The surface this binder covers is a patch of short strands and neighbouring loops, together with the target's C-terminal tail. The target is an (S)-ureidoglycine aminohydrolase cupin domain-containing protein from Phlebopus sp. FC_14, and the binder is an antibody Fv. All structures and binding outcomes here come from computation, not measurement.

Target sequence: MPCHVKKAQSLFPTLTPVIHTFAIQELLGHAEKENPATFGIFTIDGGNPTSYNKLPFHGFVVVTEGQGFVEDLDKPGQSTTMEVGDILHVHPGTSFRWGSTTKCKGFYVHLKALGDPVFVNGLY

Starting design: VH: EVQLVESGGNLVQPGGSLRLSCEVSGFTLKRFPMSWVRQAPGQGLEWLSIIKPDGKTHYAESVKDRFTISRPDSKNTLYLQMNSLRAEDTGTYFCARYELTTKEMKVVWGQGTTVTVSS VL: DIQMTQSPSSLSASVGDRVTITCQASQDVGQFLNWYQQKPGKAPKLLIYGGDFLATGVSSKFSGSGSGTHFTLTISSLQPEDIATYYCQQIYYKTLSFGGGTKVEIK

Backbone model:
Amino acid sequence: MPCHVKKAQSLFPTLTPVIHTFAIQELLGHAEKENPATFGIFTIDGGNPTSYNKLPFHGFVVVTEGQGFVEDLDKPGQSTTMEVGDILHVHPGTSFRWGSTTKCKGFYVHLKALGDPVFVNGLY
Amino acid sequence: EVQLVESGGNLVQPGGSLRLSCEVSGFTLKRFPMSWVRQAPGQGLEWLSIIKPDGKTHYAESVKDRFTISRPDSKNTLYLQMNSLRAEDTGTYFCARYELTTKEMKVVWGQGTTVTVSS
Amino acid sequence: DIQMTQSPSSLSASVGDRVTITCQASQDVGQFLNWYQQKPGKAPKLLIYGGDFLATGVSSKFSGSGSGTHFTLTISSLQPEDIATYYCQQIYYKTLSFGGGTKVEIK
């Protein structure tokens, strides 16, 4: 399959809630042994931040609207603002917290096989 | 207004079967995770089963292979089919609707229906 | 199934006391933990979701904390209307297990 374009902008209102103010949807990727990757989109509404303990893969985030923040939980109290166009890299094993005071959305890449569960809940 | 009304609880002998119903109003049943939870007399809450919006179902080990959750598309009713009933299945059975958004979580419960398994 | 262990199983406190109830999960459930209040003969009522988020319409006398495997529910000033049994429930795994409950009484 040479090129595949996924039209994502209209999908932002339909994302799956994870917990608190955070929602995602996986859109594209593959599960090949070499260089597995999953591309998705996210939204964060204003409110309580979300945390994750020890991410098991490389994660990359680009903000496309609004602003958010991220905190490395190994360096508590040091929060970094993320604005449109900013790029975040979360290394494997990192525990971190993220959120927004207003609203944030963008896209992410996880270096994991498409379909491997992460940021799931038992309800949906 | 969202409402859940359970029915079908009865006295039944060990080894018997019952089907519980949870009639819902004020919402489209298949859009929400739906669950059955029971409570033996004087005891705590025990989660039994869930049916998710995508139709996937899961069960507690204590009832797996004996109980079946369903929501036929032609009805606005959640069901719990209970087979091979045992004395320890005695209790009050609640249905619950979960709703999670990026703004809030709500859980709506029915009033419960009582099942007694006794010889 | 994920085991959820509540402590204590029962407690008795005076009006105005601060009450703390704990819930321990057998595996990491992240922030995916709900707290419920149940009064005799009634269905449960959601108090706290996501570990520390107050449910709509619930008094701020209730608060939750914790993540991972250890969680607490706090009642800032116990009143007669708070006599109930309190339950935790994890909502991370596909089996949505409850804790055994904590019965709260007034001495």

Numbering runs sequentially along each chain. Binder residues carry VH or VL, and unmarked residues belong to the target. Each candidate is built on and compared with the template, the best design so far.

How would you rate VL G50F with VL I91Q for affinity: positive, negative or null? Negative, by prediction. In the template, VL G50 in CDR-L2 hydrogen-bonds to H20 through its backbone, while VL I91 in CDR-L3 pairs backbones with G122 and rests against L123. The candidate has no reliable pose, so crowding by the ring and a polar amide beside L123 are only possible causes.

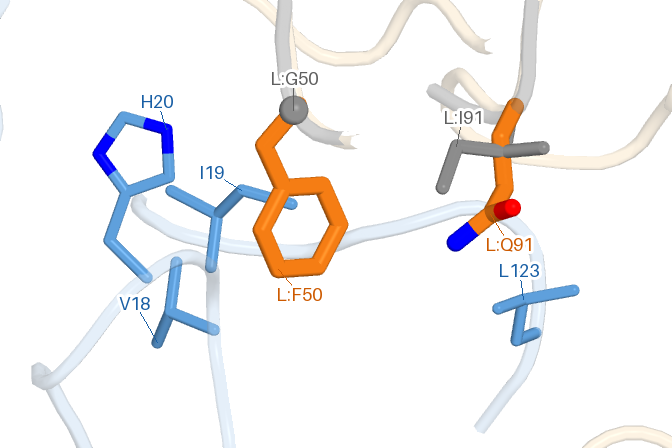
VL G50F and VL I91Q near H20 and L123, with old side chains gray, new ones orange and target residues blue. In every panel, a dashed line is a polar contact in that particular model; the text goes by what most predictions agree on, which may be fewer bonds.

Is predicted binding worse or better with VH I50L and VH Y98V? Much worse. VH I50 in CDR-H2 and VH Y98 in CDR-H3 both press against L123. The new contacts are uncertain, but reshaping one side chain and shrinking the other may loosen the fit around that leucine.

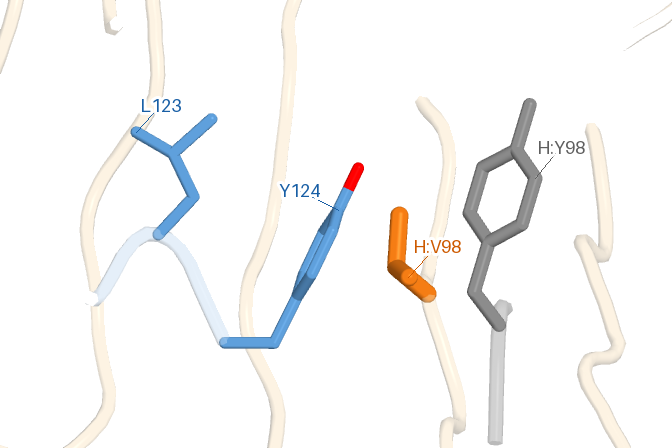
VH Y98V beside L123 and Y124.

Is binding enhanced by VH E99I with VL Q31N? No, it is predicted to diminish. VH position 99 in CDR-H3 only grazes Y124 either way. VL Q31 in CDR-L1 touches H20 and hydrogen-bonds to the S51 backbone, whereas the shorter asparagine bonds to the P49 backbone. VH T102 also loses T21 and D45, which may contribute.

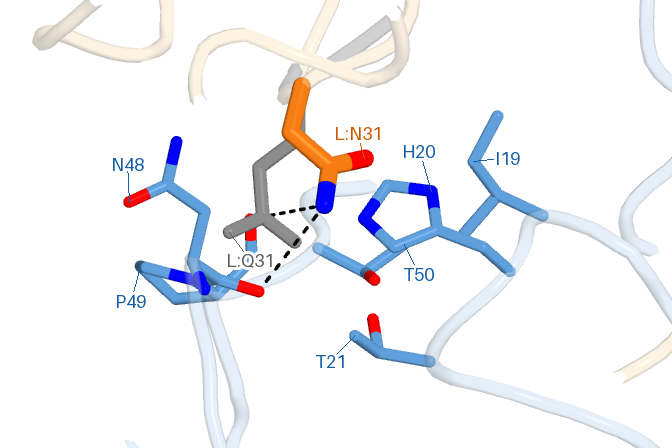
VL Q31N near H20, P49 and T50.

Are VH P33V and VL Q31Y together positive, negative or null for affinity? Strongly negative, as computed. VH P33 in CDR-H1 sits against L123 and Y124, and valine lacks its rigid ring. Tyrosine puts bulk where VL Q31 bonds to S51. Without a dependable structure, neither can be singled out.

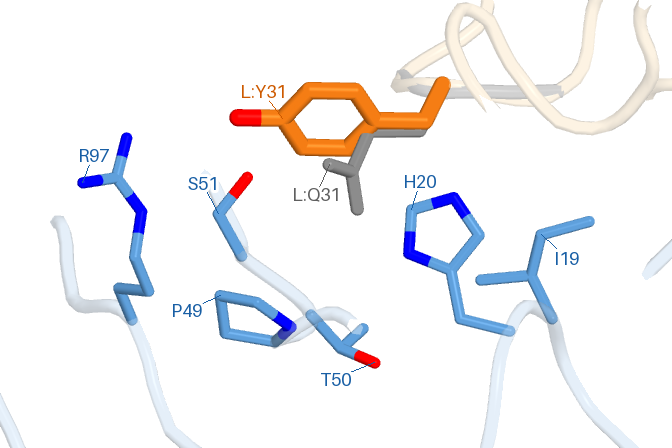
VL Q31Y near H20 and S51.

Does binding get worse or better with VH I50L and VH T101P? Far worse, in the model, with no clear binding arrangement. VH T101 only brushes P17 and H20, but proline could constrain CDR-H3. VH I50L, altering a contact with L123, now features in two large losses, though never alone.

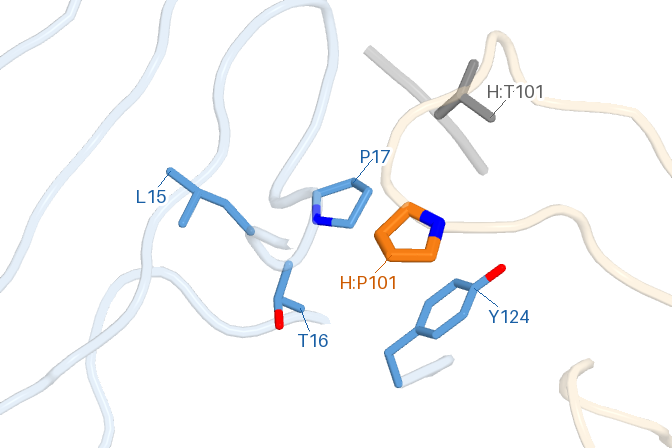
VH T101P near P17 and Y124.

Do VH E99Q and VL Y92D enhance binding? No, the prediction drops sharply. VH E99 scarcely meets Y124, but VL Y92 in CDR-L3 lies on V120 and pairs backbones with G122. A carboxylate probably suits that nonpolar spot poorly, although no trustworthy pose confirms it.

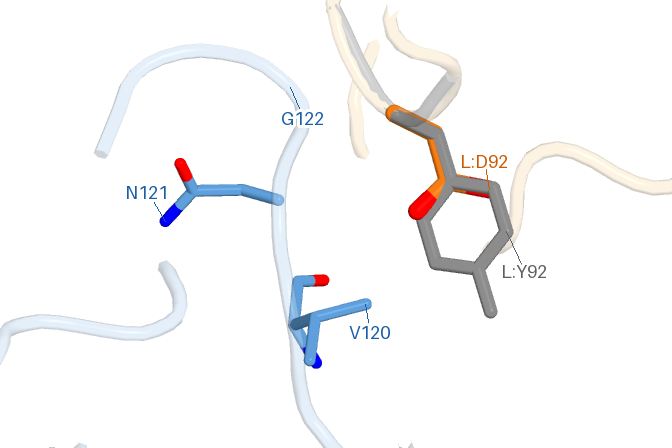
VL Y92D beside V120, N121 and G122.

Would you call VH L100I with VL Q31Y positive, negative or null? Negative for expected affinity. VH L100 in CDR-H3 contacts P17 and Y124, and its backbone hydrogen-bonds to Y124. Isoleucine branches closer to the backbone and may fit less well, while tyrosine again removes the VL Q31 amide. The resulting contacts are unresolved.

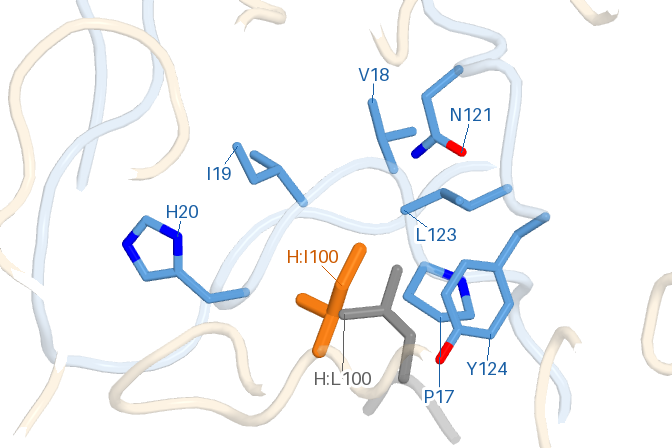
VH L100I among P17, I19 and Y124.

Is binding worse or better with VH T102S and VL Q31F? Worse, by prediction. VH T102 in CDR-H3 touches T21 and D45 and hydrogen-bonds to the latter; serine keeps the hydroxyl but drops the methyl. Phenylalanine cannot reproduce the bond from the VL Q31 side chain to S51. The candidate cannot be placed reliably, leaving the cause open.

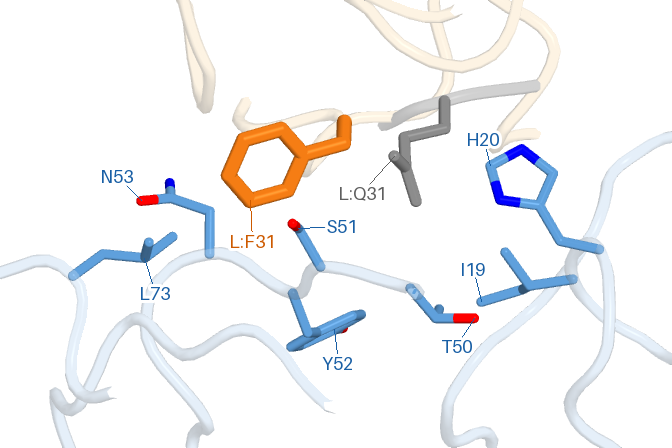
VL Q31F near H20, S51 and Y52.

Is binding enhanced by VH L100R with VL F53Y? No, computed binding is greatly diminished. Arginine brings charge to the contact with P17 and Y124, and tyrosine adds a hydroxyl to a CDR-L2 ring lying against H20 and N48. Burying either group could be costly, but no firm pose shows this.

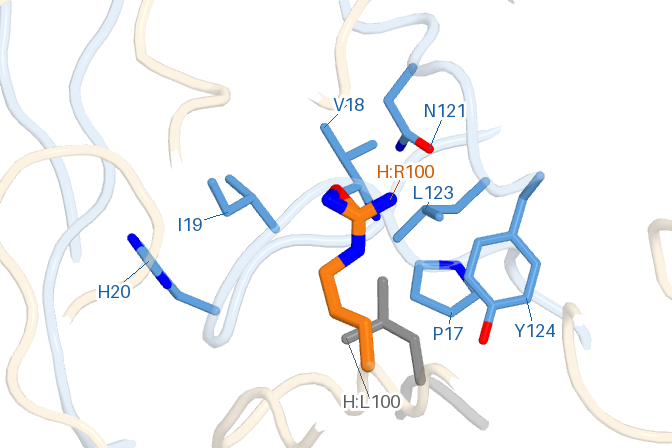
VH L100R among P17, H20 and Y124.

How do VH L100H and VL K94V rate: positive, negative or null? Negative for modelled affinity. VL K94 in CDR-L3 hardly reaches G122, so suspicion falls on the polar ring replacing leucine against P17 and Y124. With paired mutations and an uncertain structure, that remains an inference.

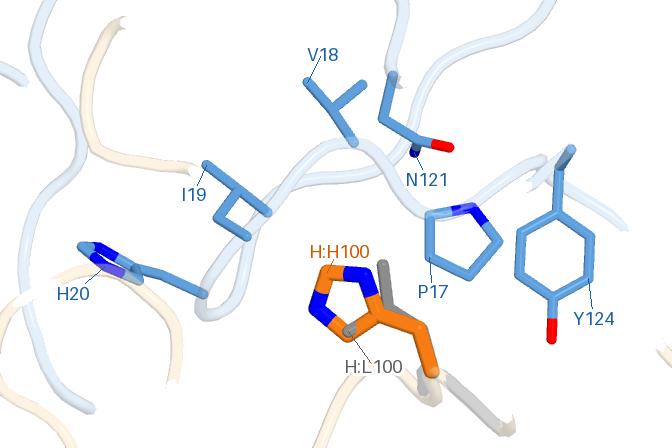
VH L100H among P17, I19 and Y124.

Is predicted binding worse or better with VH P53R and VL G51F? Better, and both enter the template. Arginine in CDR-H2 keeps proline's contact with Y124. In CDR-L2, phenylalanine reaches H20 where glycine had no lasting contact. VL D28 gains a hydrogen bond to N53, and VL Q31 bonds to the P49 backbone and touches T50. These gains apparently outweigh the lost packing of VH T102 on D45, VL F53 on H20 and VL I91 on L123.

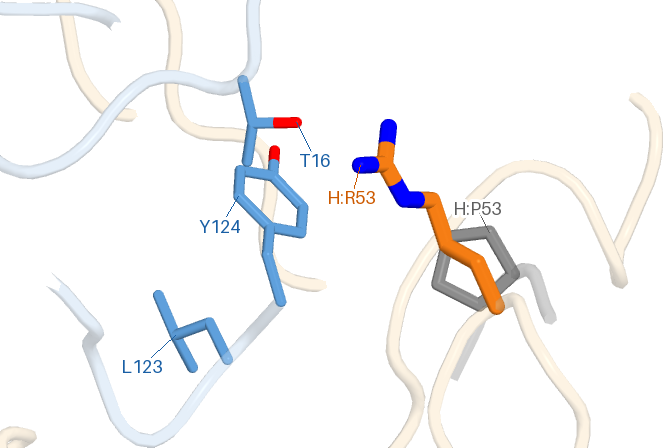
VH P53R near T16, L123 and Y124.

Do VH M105S and VL F53Q enhance binding? No, it is expected to fall steeply. VH position 105 in CDR-H3 swaps a faint touch on L123 for one on N48, and VL position 53 moves from N48 to H20. Despite new contacts elsewhere, VH L100 loses its packing against P17 and Y124, and VH T102 its bond to D45. The replaced hydrophobic residues may help position CDR-H3.

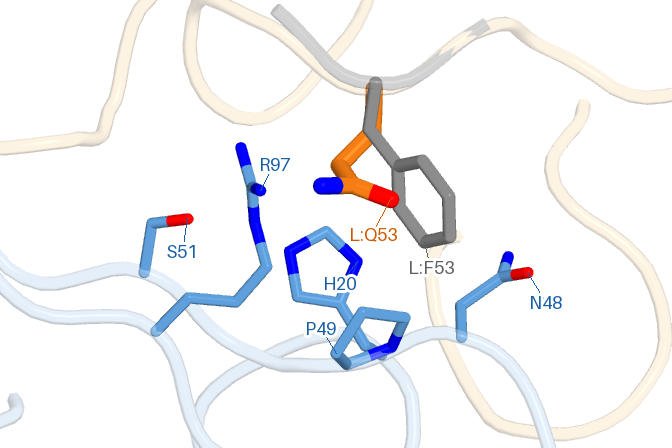
VL F53Q near H20 and N48.

Is VH T102S with VL Y92H positive, negative or null for affinity? Positive, by prediction, so both are carried forward. Histidine keeps the backbone pairing with G122, hydrogen-bonds to the P117 and V120 backbones, and nestles against P117, V118 and V120. The binder shifts: VH S102 trades T21 and D45 for backbone pairing with N48, VH K103 leaves its D45 salt bridge for N48, and VH M105 settles on L123. VH L100 lets go of P17, and VL D28 of N53. Histidine's ability to both pack and bond may explain the gain, though neither mutation is tested alone.

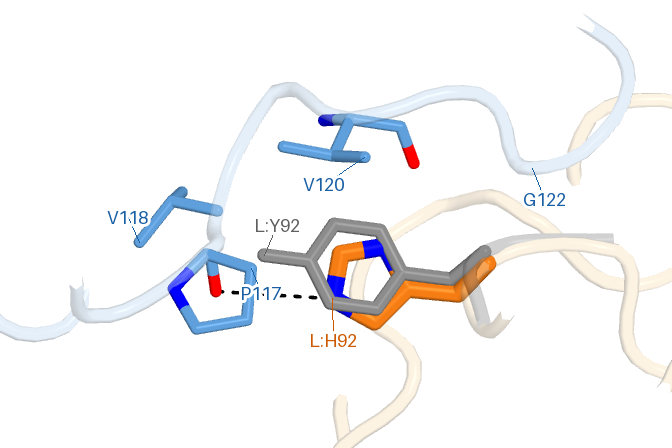
VL Y92H beside P117, V118, V120 and G122.

Does binding become worse or better with VH Y98L and VL F51R? Far worse, as modelled. Leucine still touches L123, and arginine hydrogen-bonds to S51, replacing a ring that now lies on N53. However, VH I50 loses L123, VH L100 its packing on Y124, and VH S102 its bond to N48, suggesting a broadly loosened VH grip.

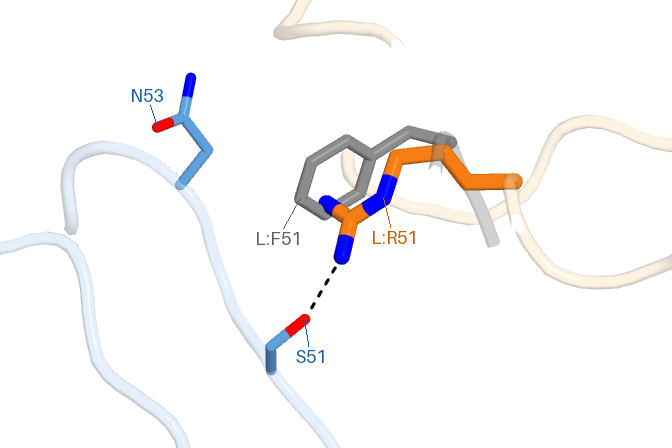
VL F51R beside S51 and N53.

Is binding enhanced by VH Y98E with VH S102E? No, the predicted loss is large. VH E98 still meets L123, but sets a charge against a hydrocarbon. VH E102 gives up the N48 bond and sits near D45, where like charges probably repel. VH K103 and VH M105 also lose their packing on N48 and L123, respectively.

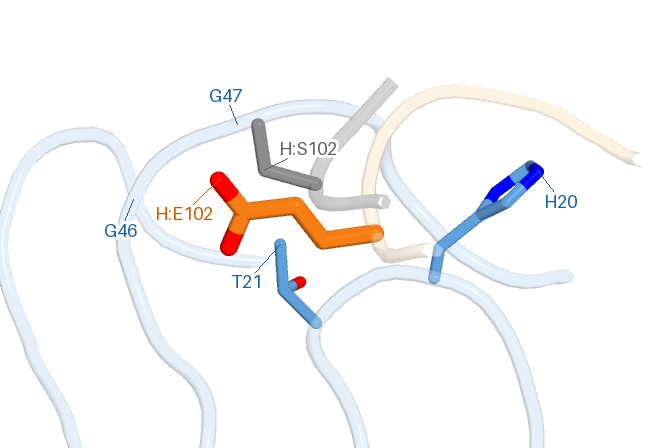
VH S102E near T21, G46 and G47.

How would you rate VH P33Y with VL D28V: positive, negative or null? Strongly negative for computed affinity. VL D28 in CDR-L1 has no persistent contact in this template, whereas VH P33 fits against L123 and Y124. Tyrosine may be too large there, though no credible pose emerges to check.

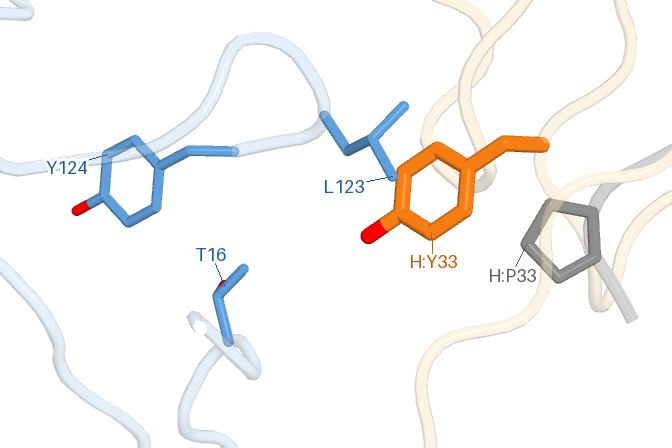
VH P33Y near T16, L123 and Y124.

Is binding worse or better with VL D28F and VL Y49F? Much worse, by prediction. VL F28 gains P56 and V118. In the framework, VL F49 still lies against I19 and H20 but lacks tyrosine's hydrogen bond to H20. CDR-H3 also loses contacts with N48 and L123, so the added packing seems not to compensate.

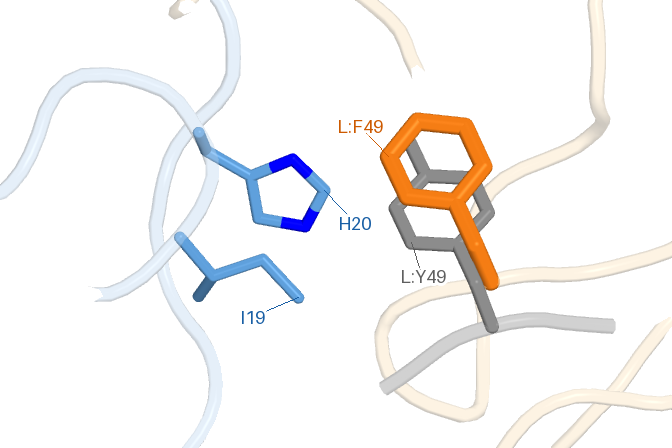
VL Y49F beside I19 and H20.

The best design carries VH P53R, VH T102S, VL G51F and VL Y92H. It is predicted to bind far better than the start, with a confidently modelled interface.

Final design: VH: EVQLVESGGNLVQPGGSLRLSCEVSGFTLKRFPMSWVRQAPGQGLEWLSIIKRDGKTHYAESVKDRFTISRPDSKNTLYLQMNSLRAEDTGTYFCARYELTSKEMKVVWGQGTTVTVSS VL: DIQMTQSPSSLSASVGDRVTITCQASQDVGQFLNWYQQKPGKAPKLLIYGFDFLATGVSSKFSGSGSGTHFTLTISSLQPEDIATYYCQQIHYKTLSFGGGTKVEIK

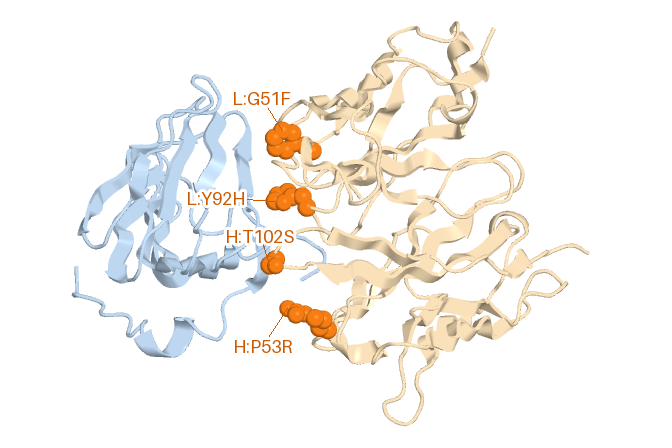
The final complex, with the target pale blue, the binder pale orange and the mutated side chains as orange spheres.

The predictions favor a snug, largely nonpolar cradle for L123 and Y124, built from VH P33, VH I50, VH Y98, VH L100, VH M105 and VL L96, with the long side chains of VH K52 and VH R53 alongside. Earlier in the tail, they favor backbone pairing of G122 with VL I91 and VL H92, aromatic packing from VL F32, and a ring that can hydrogen-bond at VL position 92.

Around I19, H20 and N53, they favor the aromatic VL Y49, VL F51 and VL F53, with the tyrosine's hydroxyl retained. Glutamine remains the preferred residue at VL position 31, and a small, neutral one suits VH position 102, whose backbone meets N48. Since every mutation comes paired, the warnings are inferences: avoid reshaping or charging the cradle's core, placing acids near D45 or V120, and trading the CDR-L2 rings for polar side chains.